Q: The target is nucleoid-associated protein A9Q86_08975 from Flavobacteriales, possibly just one domain of it: MFGDMMGMMGKLKETQKKVEATKERLHNVLIDMNSHDEKVKVTITANRTLKSITIDDELLQDKDMLEDYLILTINKAIARATTVHETEVSAVAKEGMPNIPGMDMFK

The starting binder is a nanobody: EVQLVESGGGLVQTGDSLRLSCAASGSNLSLNILAWFRQAPGKQRELVARVLRSGTPYYADFAKVRFTISRDTAKQTVYLQMSSLRPEDTAVYYCAVFTDRPDYWGQGTQVTVSS

Computed backbone of the complex, before any changes:
Amino acid sequence: MFGDMMGMMGKLKETQKKVEATKERLHNVLIDMNSHDEKVKVTITANRTLKSITIDDELLQDKDMLEDYLILTINKAIARATTVHETEVSAVAKEGMPNIPGMDMFK
Amino acid sequence: EVQLVESGGGLVQTGDSLRLSCAASGSNLSLNILAWFRQAPGKQRELVARVLRSGTPYYADFAKVRFTISRDTAKQTVYLQMSSLRPEDTAVYYCAVFTDRPDYWGQGTQVTVSS
Repeated sequence: MFGDMMGMMGKLKETQKKVEATKERLHNVLIDMNSHDEKVKVTITANRTLKSITIDDELLQDKDMLEDYLILTINKAIARATTVHETEVSAVAKEGMPNIPGMDMFK
Repeated sequence: EVQLVESGGGLVQTGDSLRLSCAASGSNLSLNILAWFRQAPGKQRELVARVLRSGTPYYADFAKVRFTISRDTAKQTVYLQMSSLRPEDTAVYYCAVFTDRPDYWGQGTQVTVSS
């Protein structure tokens, strides 16, 4: 019982370090997202920092269309980045703590 | 998730009118761009019309005079009113909803215009 608690605390500390290293690496993971017709192209990090936006000149002629394209494409990129971020962090957390479902050993 | 069900297609004669409907479930249409596309056999899918989030419509050049896109946000339905139909309008017509997540496409409805 007590040895299990101390061993779990050691795994938890190691897992925290791996999670932070993963989050730091995600600043360099780039995600490209385009509008359906590729007239807006966005690059964002998996930590949801925008890196670039490219806009086809045709859209510059219609402010309302440009605004809708930007909102939808940028939010789509944020949603994809959020999924990547959550997947990577969760995988590392599970790797370090494989016994979370095994709490049923204790009831 | 969004589900799109198109209806209203069929076989008509040159000069006829036809109204396509697209019932959308699981979406707030006022937050998305709504569109109709068409694809004739052996051709690329092409935009017919779209409605911006503001409700402002946009039309491809071939559709500007003869077609009208509209939406009913209370019924979550998108319409394409087509008039003065011609044989070159023969195609499968697809409803699309462009969201801040996956884009959604209907299965398509066939429109055939006989001479």

Where do they meet?

A: On a mostly helical surface of the target, including Asp64, Met65, Asp68, Tyr69, Leu72 and Lys76, with His36 in a nearby loop. All three of the binder's CDR loops take part. Numbering is sequential along each chain, with no antibody scheme. Every structure and outcome here is computed rather than measured.

Q: Is the predicted effect of Thr56→Arg + Asp100→Ser on the binder's affinity positive, negative, or null?

A: Positive, and this becomes the current lead. In CDR2, Thr56 only grazes the target's Asp64, whereas arginine forms salt bridges with Asp62 and Asp64. In CDR3, serine loses aspartate's packing on the target's Asn75 but keeps the backbone hydrogen bond to Lys76. The charge pairing is a plausible cause, though this trial cannot separate the replacements.

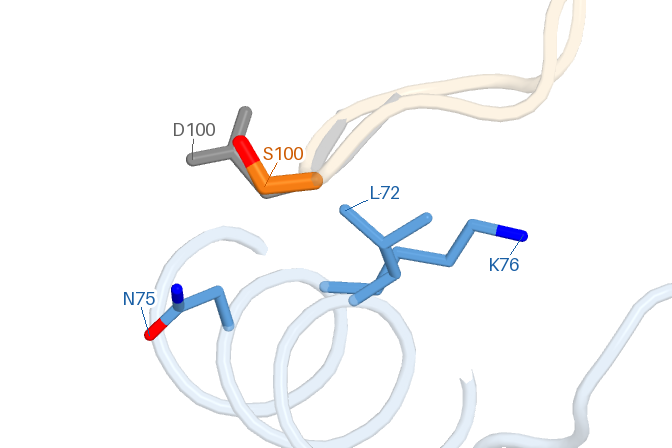
Asp100→Ser beside the target's Leu72, Asn75 and Lys76, with the old side chain gray, the new one orange and target residues blue. Dashes in these pictures mark polar contacts in a single prediction; the text follows the consensus of the predictions, so the two can differ.

Q: True or false: the Ile33→Ala + Asp103→Ser variant is predicted to outbind the current lead.

A: False, it would underperform, and it has no reliable pose. Ile33 in CDR1 rests on the target's Asp68, Tyr69 and Leu72, while Asp103 in CDR3 forms a salt bridge with Lys76. Alanine offers less packing surface and serine no charge, so either could be responsible.

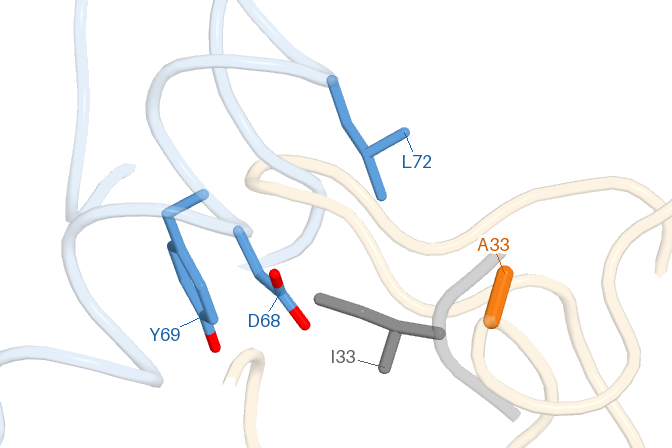
Ile33→Ala, laid onto the earlier design's pose, with the target's Asp68, Tyr69 and Leu72.

Q: Is this binder improved by Thr99→Ile + Arg101→Lys?

A: It appears not; predicted binding worsens greatly. In the lead's CDR3, Thr99 brushes the target's Leu72 and Lys76, and Arg101 lies against Ala79. The variant cannot be placed with confidence, so its contacts offer no explanation.

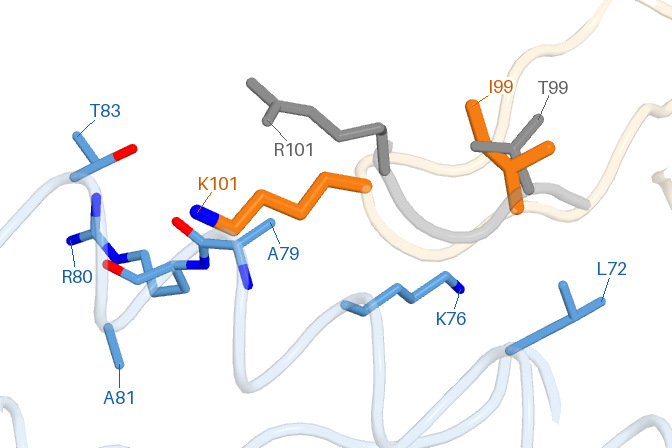
Thr99→Ile + Arg101→Lys, laid onto the earlier design's pose, near the target's Leu72, Lys76 and Ala79.

Q: Does Pro102→Ala confer improved recognition of the target?

A: Yes, predicted recognition improves greatly, making this the current lead. Pro102 in CDR3 has no consistent target contact, and alanine only skims the target's Lys76. Elsewhere, the binder's Arg50 gains a salt bridge with the target's Asp37. Removing proline's rigid ring may let the loop settle more favorably.

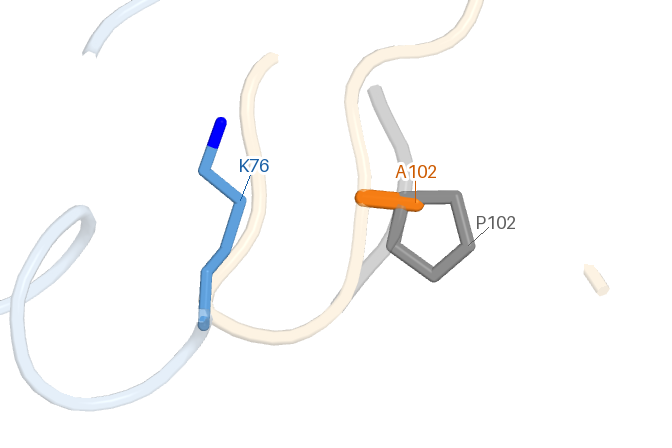
Pro102→Ala near the target's Lys76.

Q: Is the effect of Ile33→Met on affinity positive, negative, or null?

A: Positive in the prediction, so it joins the current lead. Methionine covers the same target residues as isoleucine: Asp68, Tyr69 and Leu72. The binder's Arg50 also gains packing on the target's Met65 and Tyr69. A flexible, unbranched side chain may fit this largely hydrophobic patch better.

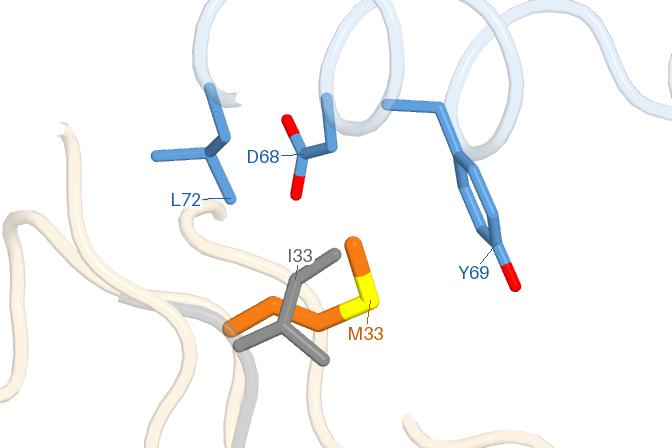
Ile33→Met against the target's Asp68, Tyr69 and Leu72.

Q: True or false: Ala102→Trp would outperform the current lead.

A: False, it is predicted to underperform. Like alanine, tryptophan makes only glancing contact with the target's Lys76, and new packing of the binder's Arg53 on the target's Leu72 does not compensate. Since alanine beats both proline and tryptophan, this spot seems to favor a small residue that leaves the backbone free.

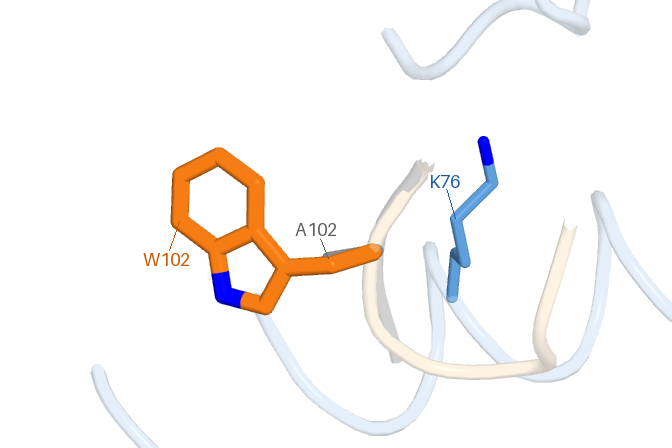
Ala102→Trp near the target's Lys76.

Q: Is this binder improved by Tyr58→Glu?

A: It appears not; predicted binding hardly changes, so tyrosine stays. Both CDR2 side chains lie against the target's Met65. The binder's Arg53 gains packing on the target's Leu72, while Arg50 loses a hydrogen bond to His36 and its packing on Tyr69. An aromatic ring seems unnecessary here.

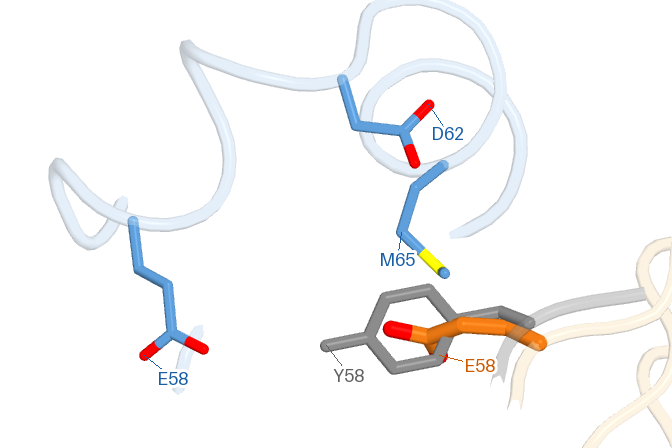
Tyr58→Glu with the target's Glu58, Asp62 and Met65.

Q: Does Asp103→Gln confer improved recognition of the target?

A: No, modelled recognition becomes far worse. Aspartate's salt bridge with the target's Lys76 disappears, and the neutral glutamine leans on His36 instead. This isolated replacement suggests that the negative charge matters, consistent with the earlier decline when serine occupied this position.

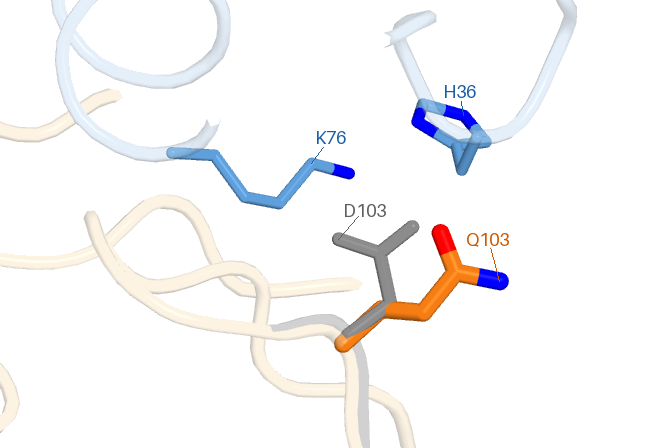
Asp103→Gln with the target's His36 and Lys76.

Q: Is the effect of Leu31→Thr on affinity positive, negative, or null?

A: Essentially null in the prediction, and the lead keeps leucine. Either side chain at this CDR1 position has only marginal contact with the target's Leu72, which probably explains the tolerance. The binder's Arg53 picks up packing on that same leucine, to no evident benefit.

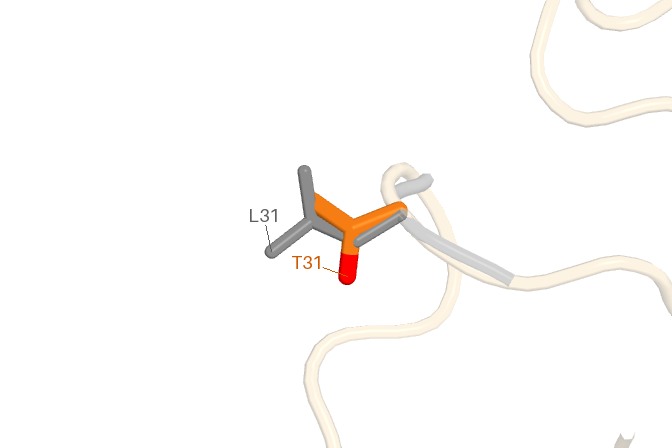
Leu31→Thr, with no target residue close enough to be drawn.

Q: True or false: the Arg56→Thr + Phe98→Thr variant would outperform the current lead.

A: False, it is expected to bind far worse, and no trustworthy pose emerges. In the lead, Arg56 pairs with the target's Asp62, and Phe98 in CDR3 rests on His36. The variant gives up both a positive charge and an aromatic ring, so the blame cannot be divided.

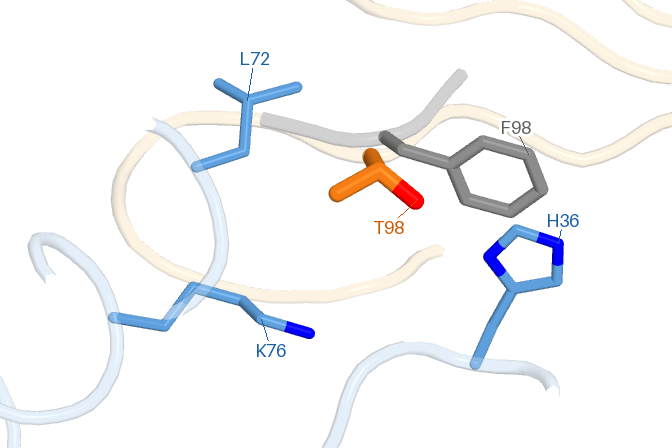
Phe98→Thr with the target's His36, Leu72 and Lys76.

Q: Is this binder improved by Phe98→Asn alone?

A: It appears not; predicted binding worsens. Asparagine still reaches the target's His36, but the binder's Arg50 loses its packing on the target's Met65. A small polar amide is probably a poorer partner for histidine's ring than the broad face of phenylalanine.

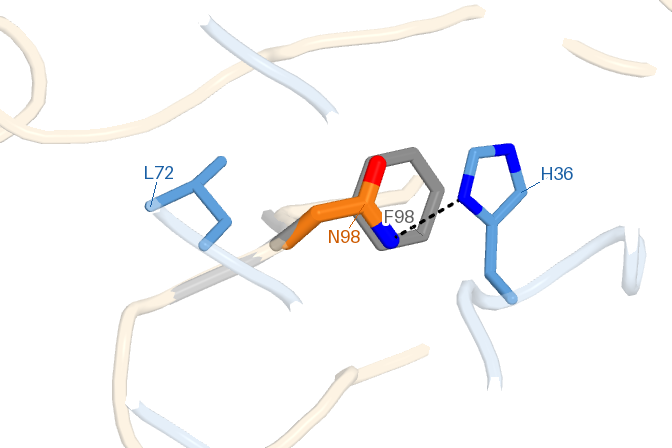
Phe98→Asn beside the target's His36 and Leu72.

Q: Does Ser100→Arg confer improved recognition of the target?

A: No; predicted recognition is about the same, so serine stays. In the current lead, serine packs against the target's Asn75 and makes a backbone-to-backbone hydrogen bond with Lys76, and arginine does likewise. That bond needs no particular side chain, which may be why such different residues tie.

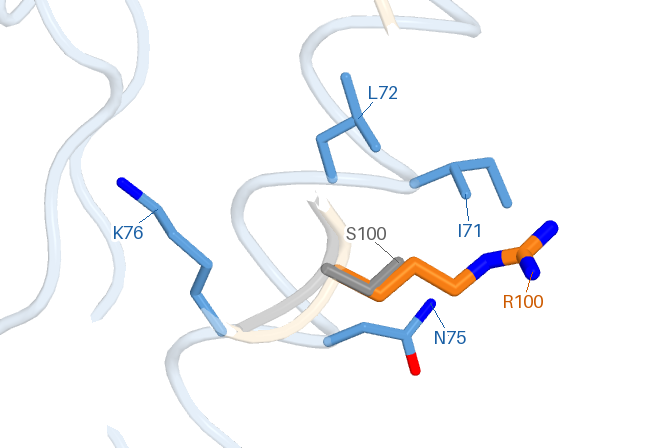
Ser100→Arg with the target's Ile71, Leu72, Asn75 and Lys76.

Q: Is the effect of Phe98→Leu on affinity positive, negative, or null?

A: Negative, as computed. Leucine preserves the contact with the target's His36 and is hydrophobic, yet it falls short, as asparagine does. This suggests that phenylalanine's size or flat aromatic shape matters beyond hydrophobicity alone.

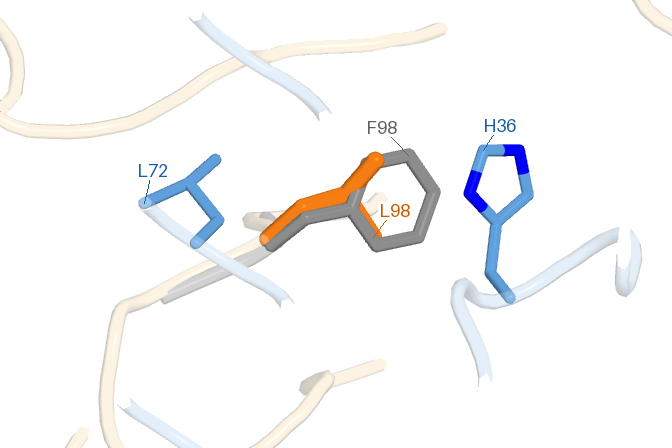
Phe98→Leu beside the target's His36 and Leu72.

Q: True or false: Arg56→Trp + Ser100→Val would outperform the current lead.

A: False, it is predicted to do much worse, and its pose is uncertain. Tryptophan cannot reproduce arginine's salt bridge with the target's Asp62. Valine, branched close to the backbone, might disturb the loop where serine meets the target's Asn75 and Lys76. Neither explanation is tested separately here.

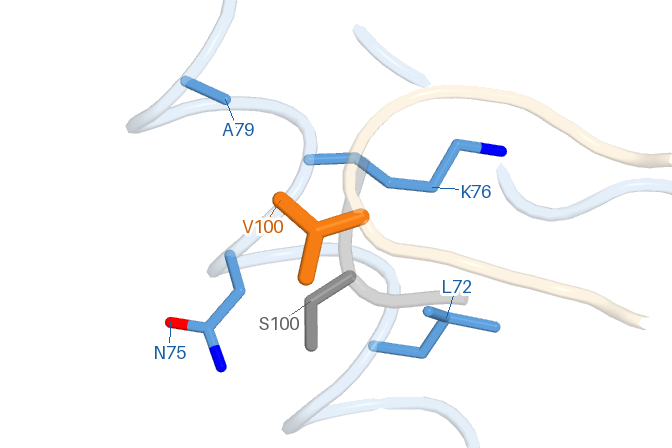
Ser100→Val with the target's Leu72, Asn75, Lys76 and Ala79.

Q: Is this binder improved by Phe98→Pro?

A: It appears not; modelled binding worsens sharply. Proline touches the target's Leu72 as well as His36, while the binder's Arg50 loses its packing on the target's Met65. Besides removing the aromatic ring, proline restricts the backbone and may distort CDR3, outweighing the added contact.

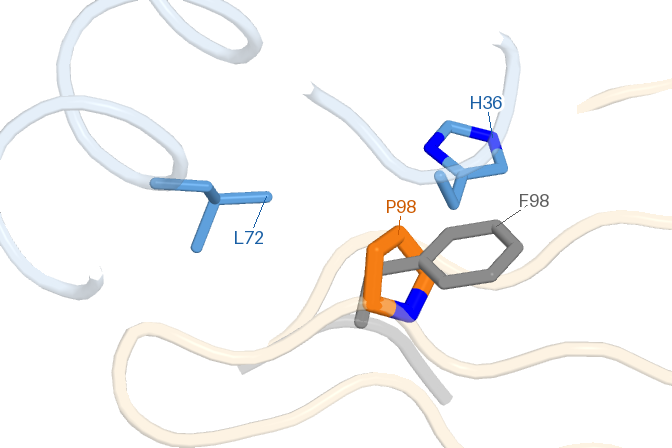
Phe98→Pro beside the target's His36 and Leu72.

Q: Does Arg50→Leu confer improved recognition of the target?

A: No; predicted recognition is essentially unaffected, and arginine is retained. Arg50 in CDR2 hydrogen-bonds to the target's His36 and Tyr69, forms a salt bridge with Asp37, and packs against Met65 and Tyr69. Leucine merely grazes Met65. The contacts do not explain this tie, which cautions against crediting Arg50 for earlier gains.

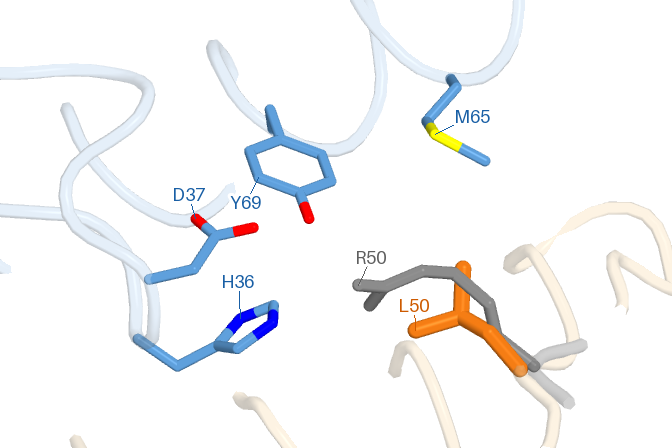
Arg50→Leu with the target's His36, Asp37, Met65 and Tyr69.

Q: Is the effect of Arg56→Lys on affinity positive, negative, or null?

A: Close to null in the model, so the lead is unchanged. The salt bridge moves from the target's Asp62 to Asp64. The binder's Tyr58 gains a hydrogen bond and packing with Asp62, while Arg50 loses its packing on the target's Met65. Either positive side chain seems to suit this acidic patch.

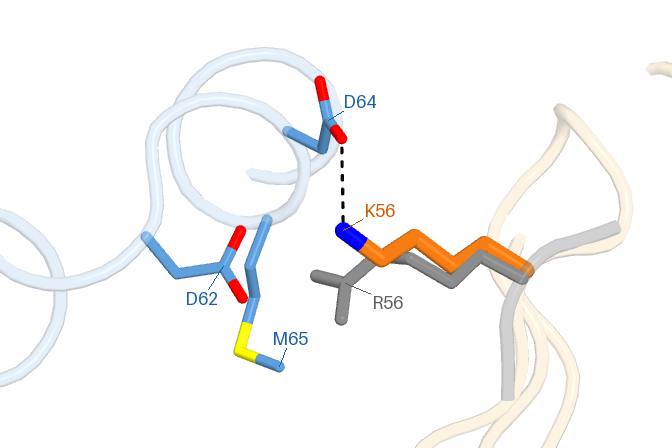
Arg56→Lys with the target's Asp62, Asp64 and Met65.

Q: True or false: the Thr99→Phe variant would outperform the current lead.

A: False, its predicted binding is far weaker. Phenylalanine, like threonine, only brushes the target's Leu72 and Lys76, and the binder's Arg50 loses contact with the target's Met65. These changes hardly account for so large a drop. Given the earlier isoleucine variant too, a larger hydrophobic residue here may upset the shape of CDR3.

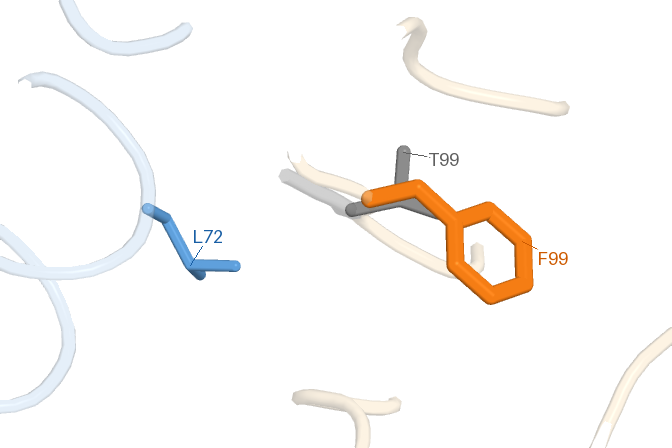
Thr99→Phe near the target's Leu72.

Q: Is this binder improved by Tyr58→Asn + Arg101→Tyr?

A: It appears not; predicted binding stays about level, and neither is kept. Asparagine maintains the packing on the target's Met65. Tyr101 lies against the target's Ala79, where arginine in this lead only skims Lys76 and Ala79. The binder's Arg50 loses its hydrogen bond to the target's His36 and its packing on Tyr69. Both positions look tolerant, although opposing effects could cancel.

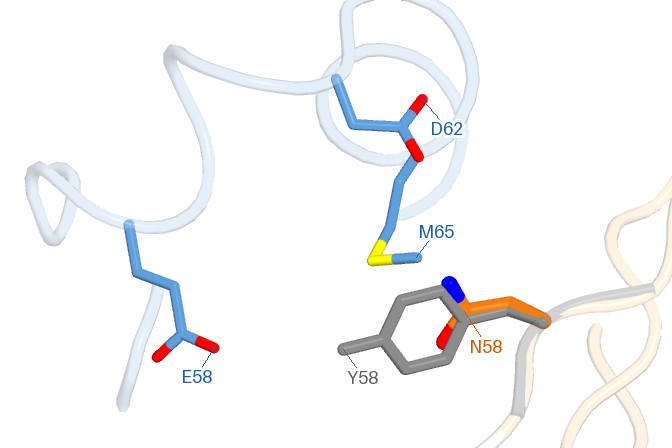
Tyr58→Asn with the target's Glu58, Asp62 and Met65.

Q: Which design is best overall?

A: The one carrying Ile33→Met + Thr56→Arg + Asp100→Ser + Pro102→Ala. It is predicted to bind far better than the starting design, with a confidently modelled interface.

Its sequence is: EVQLVESGGGLVQTGDSLRLSCAASGSNLSLNMLAWFRQAPGKQRELVARVLRSGRPYYADFAKVRFTISRDTAKQTVYLQMSSLRPEDTAVYYCAVFTSRADYWGQGTQVTVSS

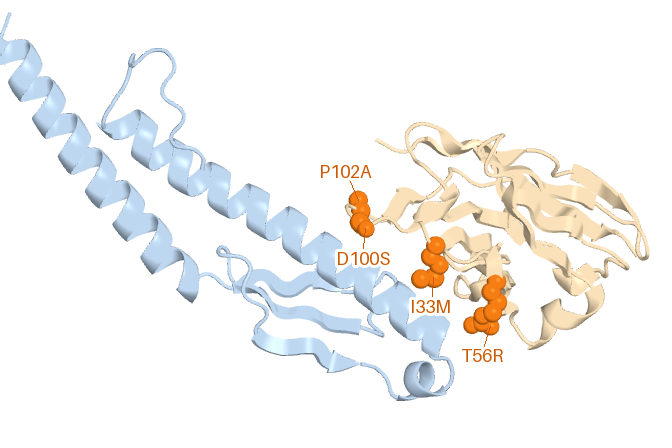
The whole final complex, with the target pale blue, the binder pale orange and the side chains that differ from the start as orange spheres.

Q: What does this target want from a binder?

A: The predictions favor complementary charges around a hydrophobic patch. The binder does best with aspartate at 103 facing the target's Lys76, and arginine or lysine at 56 facing Asp62 or Asp64, although that charge is never removed in isolation. Methionine at 33 suits the target's Asp68, Tyr69 and Leu72, and phenylalanine at 98 is the best partner tried for His36. The binder's Leu52 and Arg53 also contact the target, around Met65 and Asp68, but remain untested.

In CDR3, the predictions favor threonine at 99 and alanine at 102 despite their scant contacts, along with serine or arginine at 100, whose backbone bonds to the target's Lys76. Binder positions 31, 50, 58 and perhaps 101 allow some latitude. The predictions argue against neutralizing 103, losing the aromatic ring at 98, putting a large hydrophobic residue at 99, or having proline or tryptophan at 102.